A helical minibinder for a demethoxyubiquinone hydroxylase family protein

The binder covers a surface of this Xanthomonadales protein formed by several helices and a loop. One end is rich in leucine and phenylalanine side chains, while the other is polar and carries several arginines. The starting binder has 70 residues and lays its first helix along this surface, with its second helix alongside.

Target sequence: MGECTRAPSVTDLGSRILKVNHAGEHGAISIYSGQIALARFTAPDLIHELAEFRRHEQRHRAIFGTELQRRGQRRCRSYWLCGLGGFLLGMLTGLLGRNAIAATTVAVESVVLRHLEQQLAALRGADPAAATAISAIISDEQRHHDRSATHLQAGRFWPRVLSPVVSASTEAVIWLGMRL

Starting binder: MSEEEKESSLAKRMLDSIKENYKEKLVEDIKYEIAYHLYFATKRGDNSPEAVAEFKLDLAIYIILYLALD

The two are predicted to dock like this:
């Protein structure tokens, strides 16, 4: 048995990861946009933070997009559905209020951070450009997770119920993106 | 204002906010999409029928979604 990875085969993996992450950032932008639309009425003090997080995700989308462009790669085929689905999730969670908004961000970022660390470990040394792009965004995603977690209250219904649903949905989207 | 009028006004304001934010998102997405396509057309010289068709489809989707909210 050879080593776990070889440079030529890992290059295809790096491109797939970039496509999935790029579409995921588009989805994240859309979630925040939907949340902002309703948080004006349910949690107006969060609007500035949501807009800040959305700007970070727009930059992340550009980072992954620039590397895809450099490789001559087109974006993931499901890009539009991620945008629409993200906006719908954002509207629903924004309508449900502060705890639902925070629980959604914590759930999404927890899944995303786990996958980013796995991706970085798989690509380091074998696809340095993709690893660099992933490394550039990890601290922002950690910050989004940690700041949103400070808004949660222990034992609340929405974190307990919403978190597993959002986490499973995020995992499913990533799983499908890696295969399509 | 009666409670019924207040609820109708709130629902209308929420609906207007949803429409406004989605249209704003679509405009930003269209800008990003144009820049993405222009990179391939100018820096990589990719003006193949497949590339042009993909761009036209993406724009058509955005235009249809935008007009549906008017």
């Amino acid at each position: 048995m050879g080593e776990c990875t070889r440079a030529p085969s890992v290059t295809d993996l790096g491109s797939r990861i970039l496509k999935v992450n790029h579409a995921g950032e588009h989805g994240a932008i859309s979630i925040y946009s939907g949340q902002i639309a309703l948080a004006r009425f349910t949690a107006p003090d969060l609007i500035h933070e949501l807009a800040e997080f959305r700007r970070h995700e727009q930059r992340h989308r550009a980072i992954f997009g620039t590397e895809l462009q450099r490789r001559g790669q087109r974006r993931c085929r499901s890009y539009w559905l991620c945008g629409l689905g993200g906006f719908l999730l954002g509207m629903l969670t924004g309508l449900l209020g502060r705890n639902a908004i925070a629980a959604t961000t914590v759930a999404v970022e927890s899944v995303v951070l786990r996958h980013l660390e796995q991706q970085l470990a798989a690509l380091r040394g074998a696809d340095p450009a993709a690893a660099t792009a992933i490394s550039a965004i990890i601290s922002d995603e950690q910050r989004h997770h940690d700041r949103s977690a400070t808004h949660l209250q222990a034992g609340r219904f929405w974190p307990r119920v919403l978190s597993p649903v959002v986490s499973a949905s995020t995992e499913a989207v990533i799983w499908l993106g890696m295969r399509l | 204002m009666s409670e019924e009028e207040k609820e109708s006004s709130l629902a209308k304001r929420m609906l207007d906010s949803i429409k406004e934010n989605y249209k704003e998102k679509l405009v930003e997405d269209i800008k990003y999409e144009i820049a993405y396509h222009l990179y391939f057309a100018t820096k990589r010289g990719d003006n193949s029928p497949e590339a042009v068709a993909e761009f036209k489809l993406d724009l058509a989707i955005y235009i249809i979604l935008y007009l549906a909210l008017d």

Nothing here is measured in a laboratory: every structure is computed, and every effect is judged from the predicted interface. Each variant mutates the reference, the best binder so far, and is compared with it.

The first variant is Tyr36Glu. The binder's tyrosine rests on the target's Gly65, Gln69 and Arg75 and hydrogen-bonds to the Gln73 backbone. Predicted affinity increases, making this the reference. Glu36 forms a salt bridge with the target's Arg75 and bonds to its backbone, so an acid probably suits this positively charged loop.

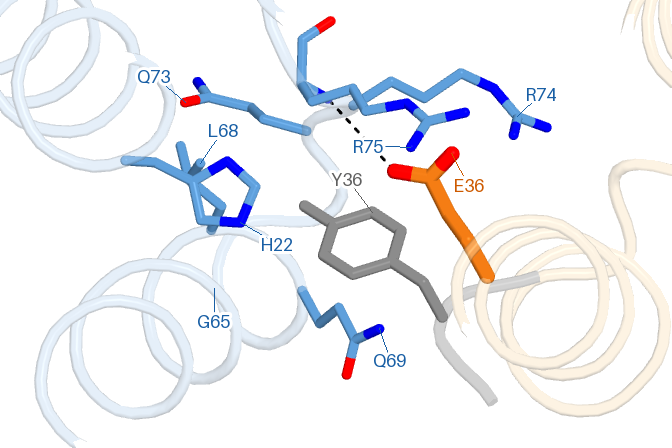
Tyr36Glu near the target's Gln69, Gln73 and Arg75, with the old side chain gray, the new one orange and target residues blue. Here and below, any dashes link polar atoms that lie close in one sampled model; the text follows the consensus of the predictions, so the two can differ.

Next come Met14Val, Lys25Val and Phe40Thr. The methionine touches the target's Leu38, Phe41 and Leu95, the lysine Ser30, Gly83 and Phe87, and the phenylalanine the loop from Gly72 to Arg74. This variant is far less likely to bind, by the model, which cannot place it reliably. Shortening three widely spaced side chains may remove too much packing.

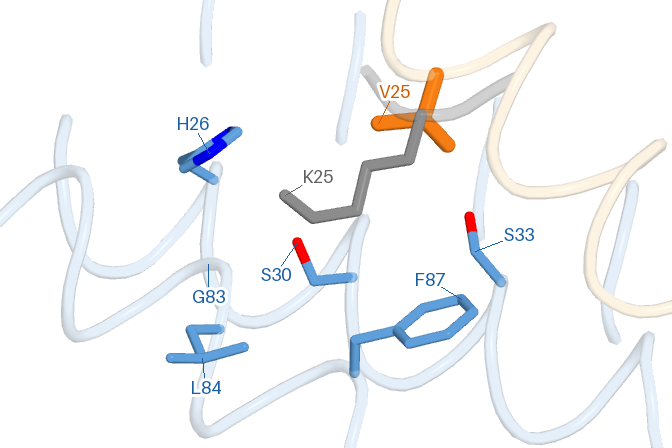
Lys25Val with the target's Ser30, Gly83 and Phe87.

Glu28Asp shortens a binder acid paired with the target's Arg61. The change is predicted to be tolerated, and the reference stays. Aspartate keeps the salt bridge, so length seems to matter little.

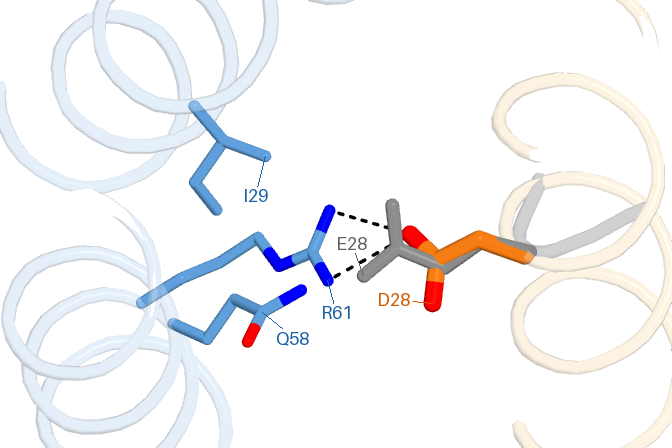
Glu28Asp with the target's Gln58 and Arg61.

Arg13Trp, Ser17Val and Glu28Gln arrive together. The binder's Arg13 and Ser17 lie against the target's Phe41, the serine also bonding to Arg40 and the Ala37 backbone, while Glu28 pairs with Arg61. The variant ranks far lower. Those polar links vanish, and the binder's Leu10 and Met14 lose hydrophobic contacts. Bulkier residues beside the target's Phe41 may unseat this end of the helix.

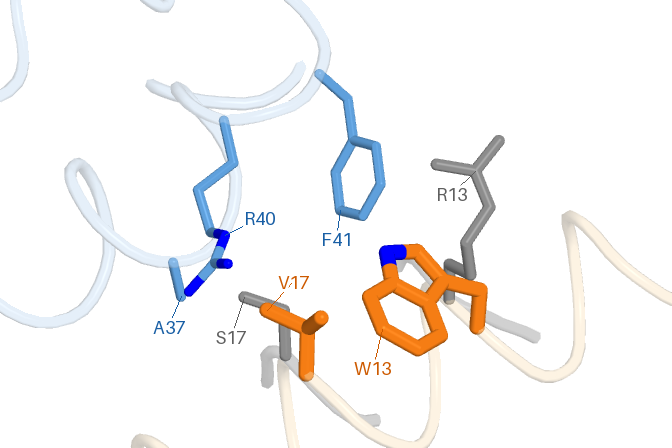
Ser17Val and Arg13Trp with the target's Ala37, Arg40 and Phe41.

Lys25Asn replaces the lysine lying across the target's Ser30, Gly83 and Phe87. Predicted affinity is essentially unchanged, so the lysine stays. Asparagine hydrogen-bonds to the target's Ser30, Ser33 and Arg54, apparently an even trade for the lost packing.

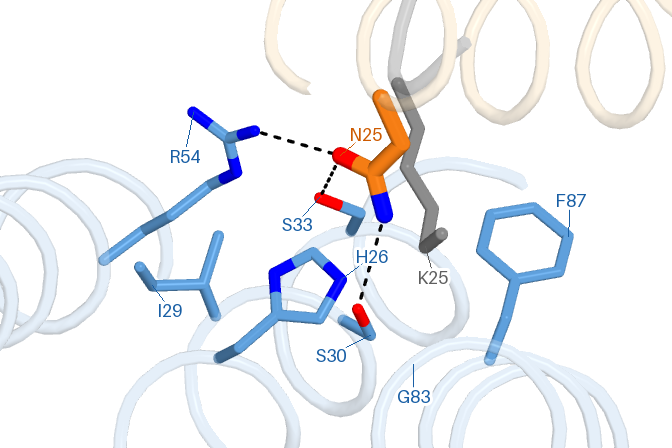
Lys25Asn with the target's Ser30, Ser33, Arg54 and Phe87.

Asn21Gln lengthens a side chain touching the target's Ala37 and Phe87. It ranks level with the reference and is not kept. Glutamine additionally reaches the target's Ile36 and bonds to Arg54, but extra contacts need not bring a better prediction.

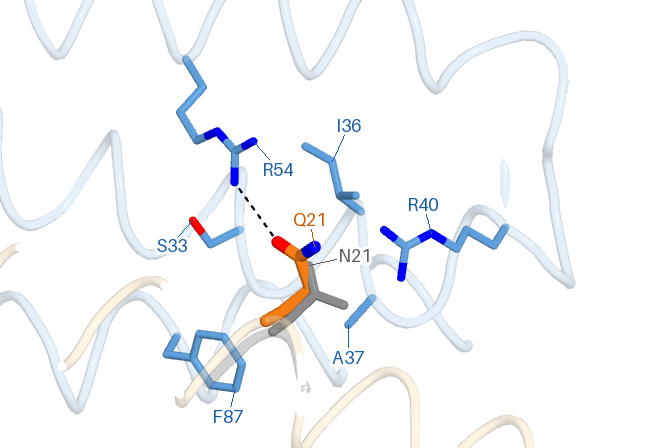
Asn21Gln with the target's Ile36, Ala37, Arg54 and Phe87.

Phe40Glu and Arg44Ser alter two residues facing the target's loop. The phenylalanine covers Gly72 to Arg74, and the arginine touches Gly72 and bonds to the backbone of Gln69 and Arg70. The pair is predicted to be damaging. Glu40 only grazes the target's Gln69, and Ser44 has no lasting partner. Even near arginines, an acid and a short serine apparently cannot replace that coverage.

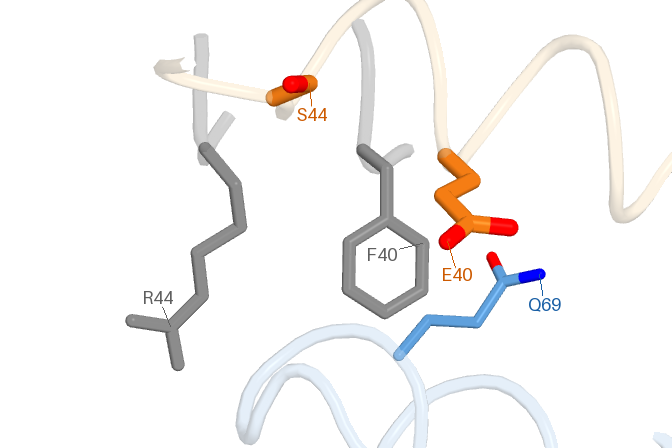
Phe40Glu and Arg44Ser near the target's Gln69, with the old binder overlaid on the new pose.

Ser17Ala removes the hydroxyl bonded to the target's Ala37 and Arg40, while Lys25Glu reverses the charge beside its Ser30, Gly83 and Phe87. The prediction hardly moves, and the reference stands. Ala17 nestles against the target's Arg40 and Phe41, and Glu25 bonds to Ser33 and pairs with Arg54. The serine's hydrogen bonds look dispensable, unless the two changes offset each other.

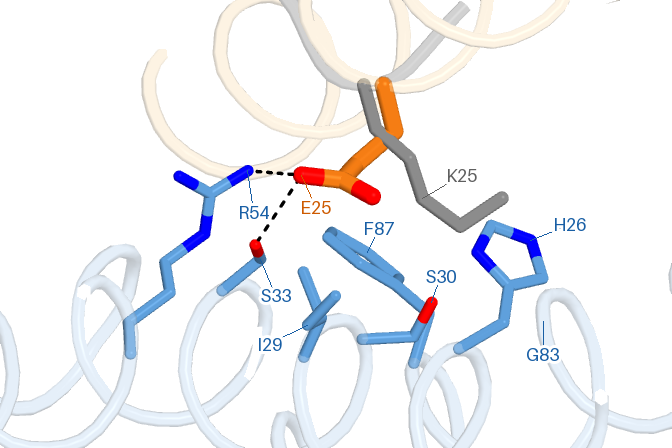
Lys25Glu with the target's Ser33, Arg54 and Phe87.

Asn21Ala trims the residue on the target's Ala37 and Phe87, and Arg44Tyr replaces the one bonded to its Gln69 and Arg70 backbone. This variant comes out ahead in the prediction and becomes the reference. Ala21 keeps the contact with the target's Phe87, while Tyr44 bonds to the backbone of Gln69, Arg70 and now Gly72. Tyrosine may cap this helix end without adding positive charge, although either mutation could supply the gain.

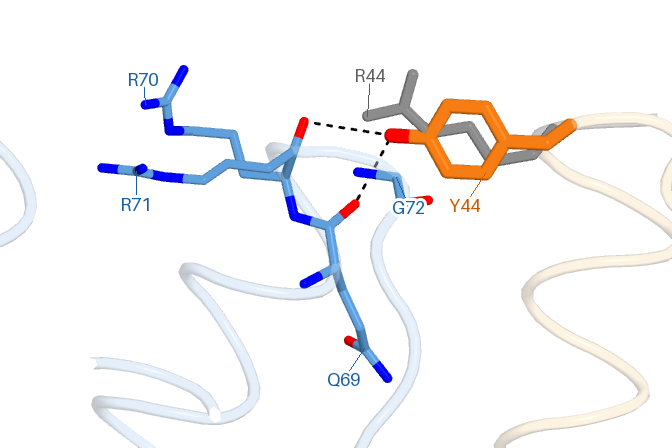
Arg44Tyr with the target's Gln69, Arg70, Arg71 and Gly72.

Tyr32His, Phe40Arg and Ile61Phe follow. The tyrosine contacts the target's His22 and Arg75, the phenylalanine Gln69 and the loop, and the isoleucine Trp80. Predicted affinity decreases sharply. His32 moves to the target's Arg61 and Phe61 stays on Trp80, while the binder's Arg40 keeps only a bond to the Gln73 backbone. Lost packing and added positive charge near the target's Arg74 are plausible causes.

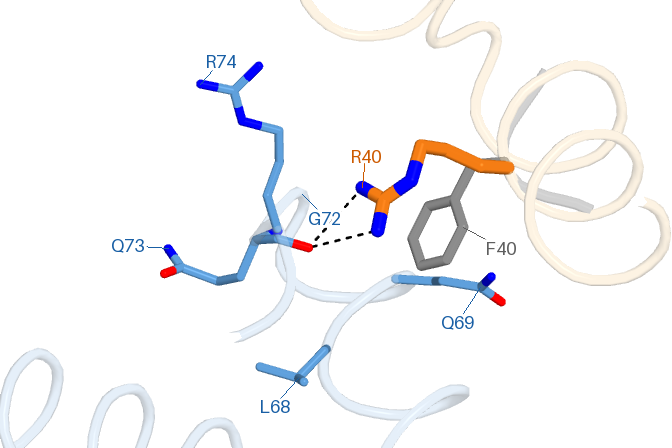
Phe40Arg with the target's Gln69 and Gly72 to Arg74, the old binder overlaid on the new pose.

In Tyr22Lys, Glu33Tyr and Asp58Met, the original residues meet, respectively, the target's Leu84 and Phe87, its Arg75, and its Arg77 and Trp80. The variant falls far behind in the prediction. None of the replacements holds a stable contact, and the binder shifts. Losing aromatic packing and two salt bridges at once probably explains this.

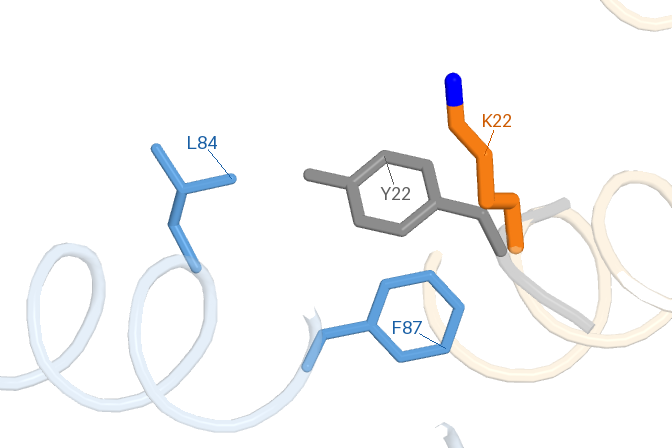
Tyr22Lys with the target's Leu84 and Phe87.

Ser17Thr, Tyr22Val and Asp46Glu change the serine beside the target's Ala37, Arg40 and Phe41, the tyrosine on Leu84 and Phe87, and the acid paired with Arg74. The combination ranks lower. Glu46 keeps the salt bridge, but Thr17 loses the hydrogen bonds and Val22 no longer reaches the target's Leu84. Branching at binder position 17 or lost bulk at 22 could be responsible.

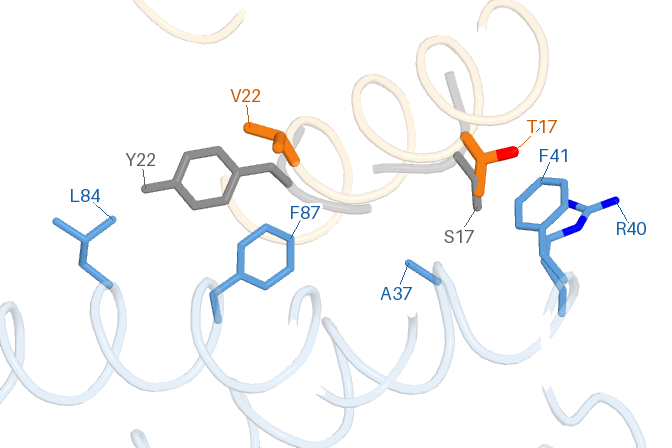
Ser17Thr and Tyr22Val with the target's Ala37, Arg40, Phe41, Leu84 and Phe87.

Another variant combines Tyr32Ser, Asp58Ser and Tyr62Phe. The binder's Tyr32 contacts the target's His22 and Arg75, Asp58 its Arg77 and Trp80, and Tyr62 both packs against and bonds to Trp80. The result is more likely to bind, by the model, and becomes the reference. Ser32 hydrogen-bonds to the target's Arg75, while Trp80 keeps Phe62, just brushes Ser58 and gains the binder's Glu33. Smaller side chains may let the helices settle better, even though Asp58 and Glu36 give up their salt bridges.

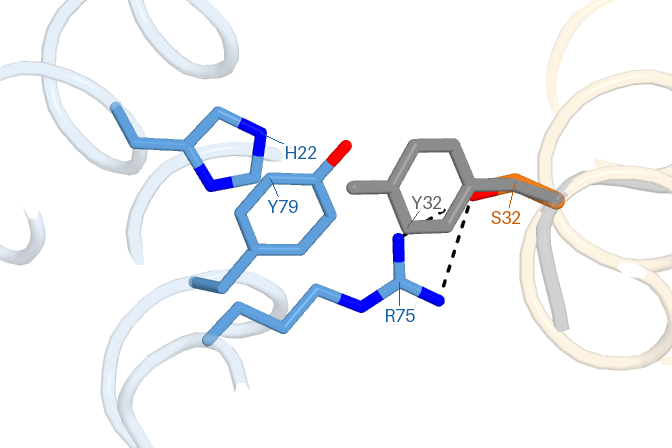
Tyr32Ser with the target's His22, Arg75 and Tyr79.

Glu28Gln, now alone, neutralizes an acid that here pairs with the target's Arg54. It is predicted to be neutral and is not kept. Gln28 has no persistent partner, so the salt bridge seems expendable, and the earlier drop with this mutation more likely arose from Arg13Trp or Ser17Val.

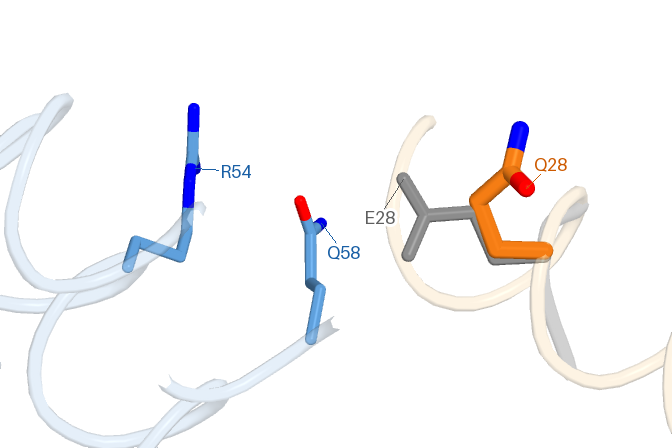
Glu28Gln with the target's Arg54 and Gln58.

Tyr22Val returns with Asp29Phe. The tyrosine sits on the target's Leu84 and Phe87, and the aspartate on Trp80. The pair is predicted to be severely damaging. Phe29 contacts the target's His26, Trp80 and Gly83, but Val22 again misses Leu84, and the binder's Met14 and Ile18 each lose a contact. The new ring may crowd the interface and compound the loss of the tyrosine.

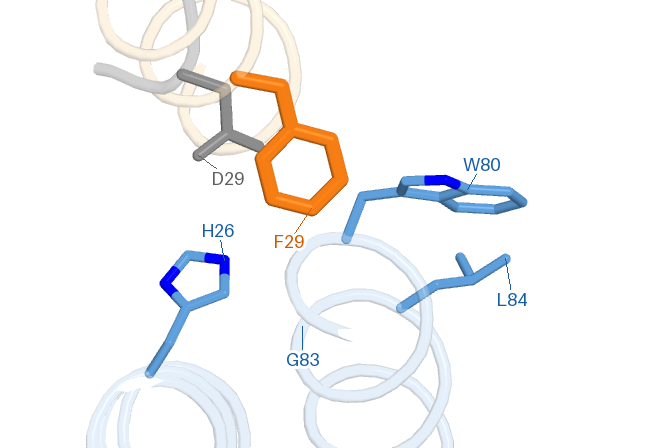
Asp29Phe with the target's His26, Trp80, Gly83 and Leu84.

Phe40Leu, Tyr44Phe and Phe62Ile change three rings, which respectively cover the target's Gln69 and loop, bond to the backbone there, and rest on Trp80. The variant comes out behind in the prediction. Leu40 covers less of the loop, Phe44 lacks the hydroxyl for backbone bonding, and Ile62 scarcely reaches the target's Trp80. Any of these losses could contribute.

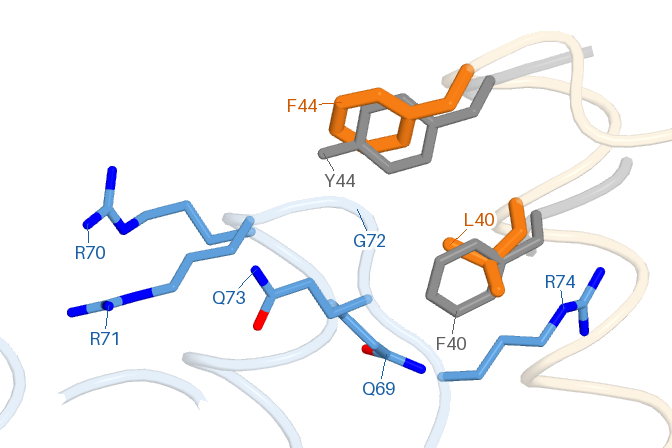
Tyr44Phe and Phe40Leu with the target's Gln69 to Arg74.

The best design overall carries Asn21Ala, Tyr32Ser, Tyr36Glu, Arg44Tyr, Asp58Ser and Tyr62Phe. It ranks far above the start, with a confidently predicted interface.

Final binder: MSEEEKESSLAKRMLDSIKEAYKEKLVEDIKSEIAEHLYFATKYGDNSPEAVAEFKLSLAIFIILYLALD

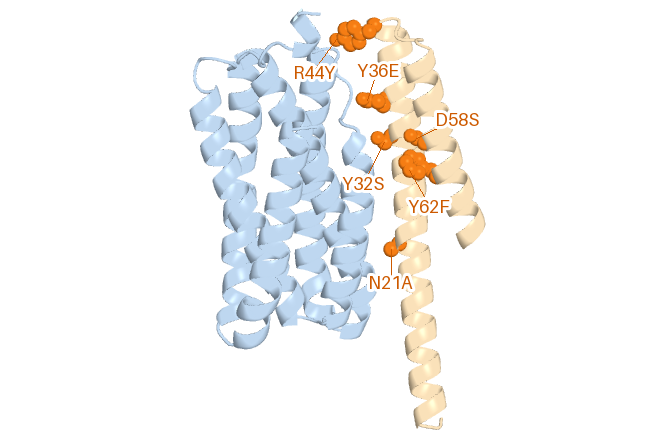
The final complex, with the target pale blue, the binder pale orange and side chains that differ from the start as orange spheres.

At the hydrophobic end, the predictions favor the binder's Met14, Ile18 and an aromatic residue at 22, covering the target's Leu38, Phe41, Leu84, Phe87, Met91 and Leu95. They also favor a small, unbranched residue at binder position 17. At the polar end, they favor an acid at 36, the only gain traced to a single mutation. The best design also directs Ser32 and Glu33 at the target's Arg75, and Asp46 at Arg74. The binder's Phe40 and Tyr44 cover the loop, the latter with backbone hydrogen bonds, and Phe62 rests on the target's Trp80.

Binder positions 21, 25 and 28 accept several polar residues, and 21 also takes alanine. The predictions argue against shrinking the rings at 22, 40 and 62, putting a charge at 40, or adding bulk at 13, 17 and 29, though each of these warnings comes from mutations tested in combination.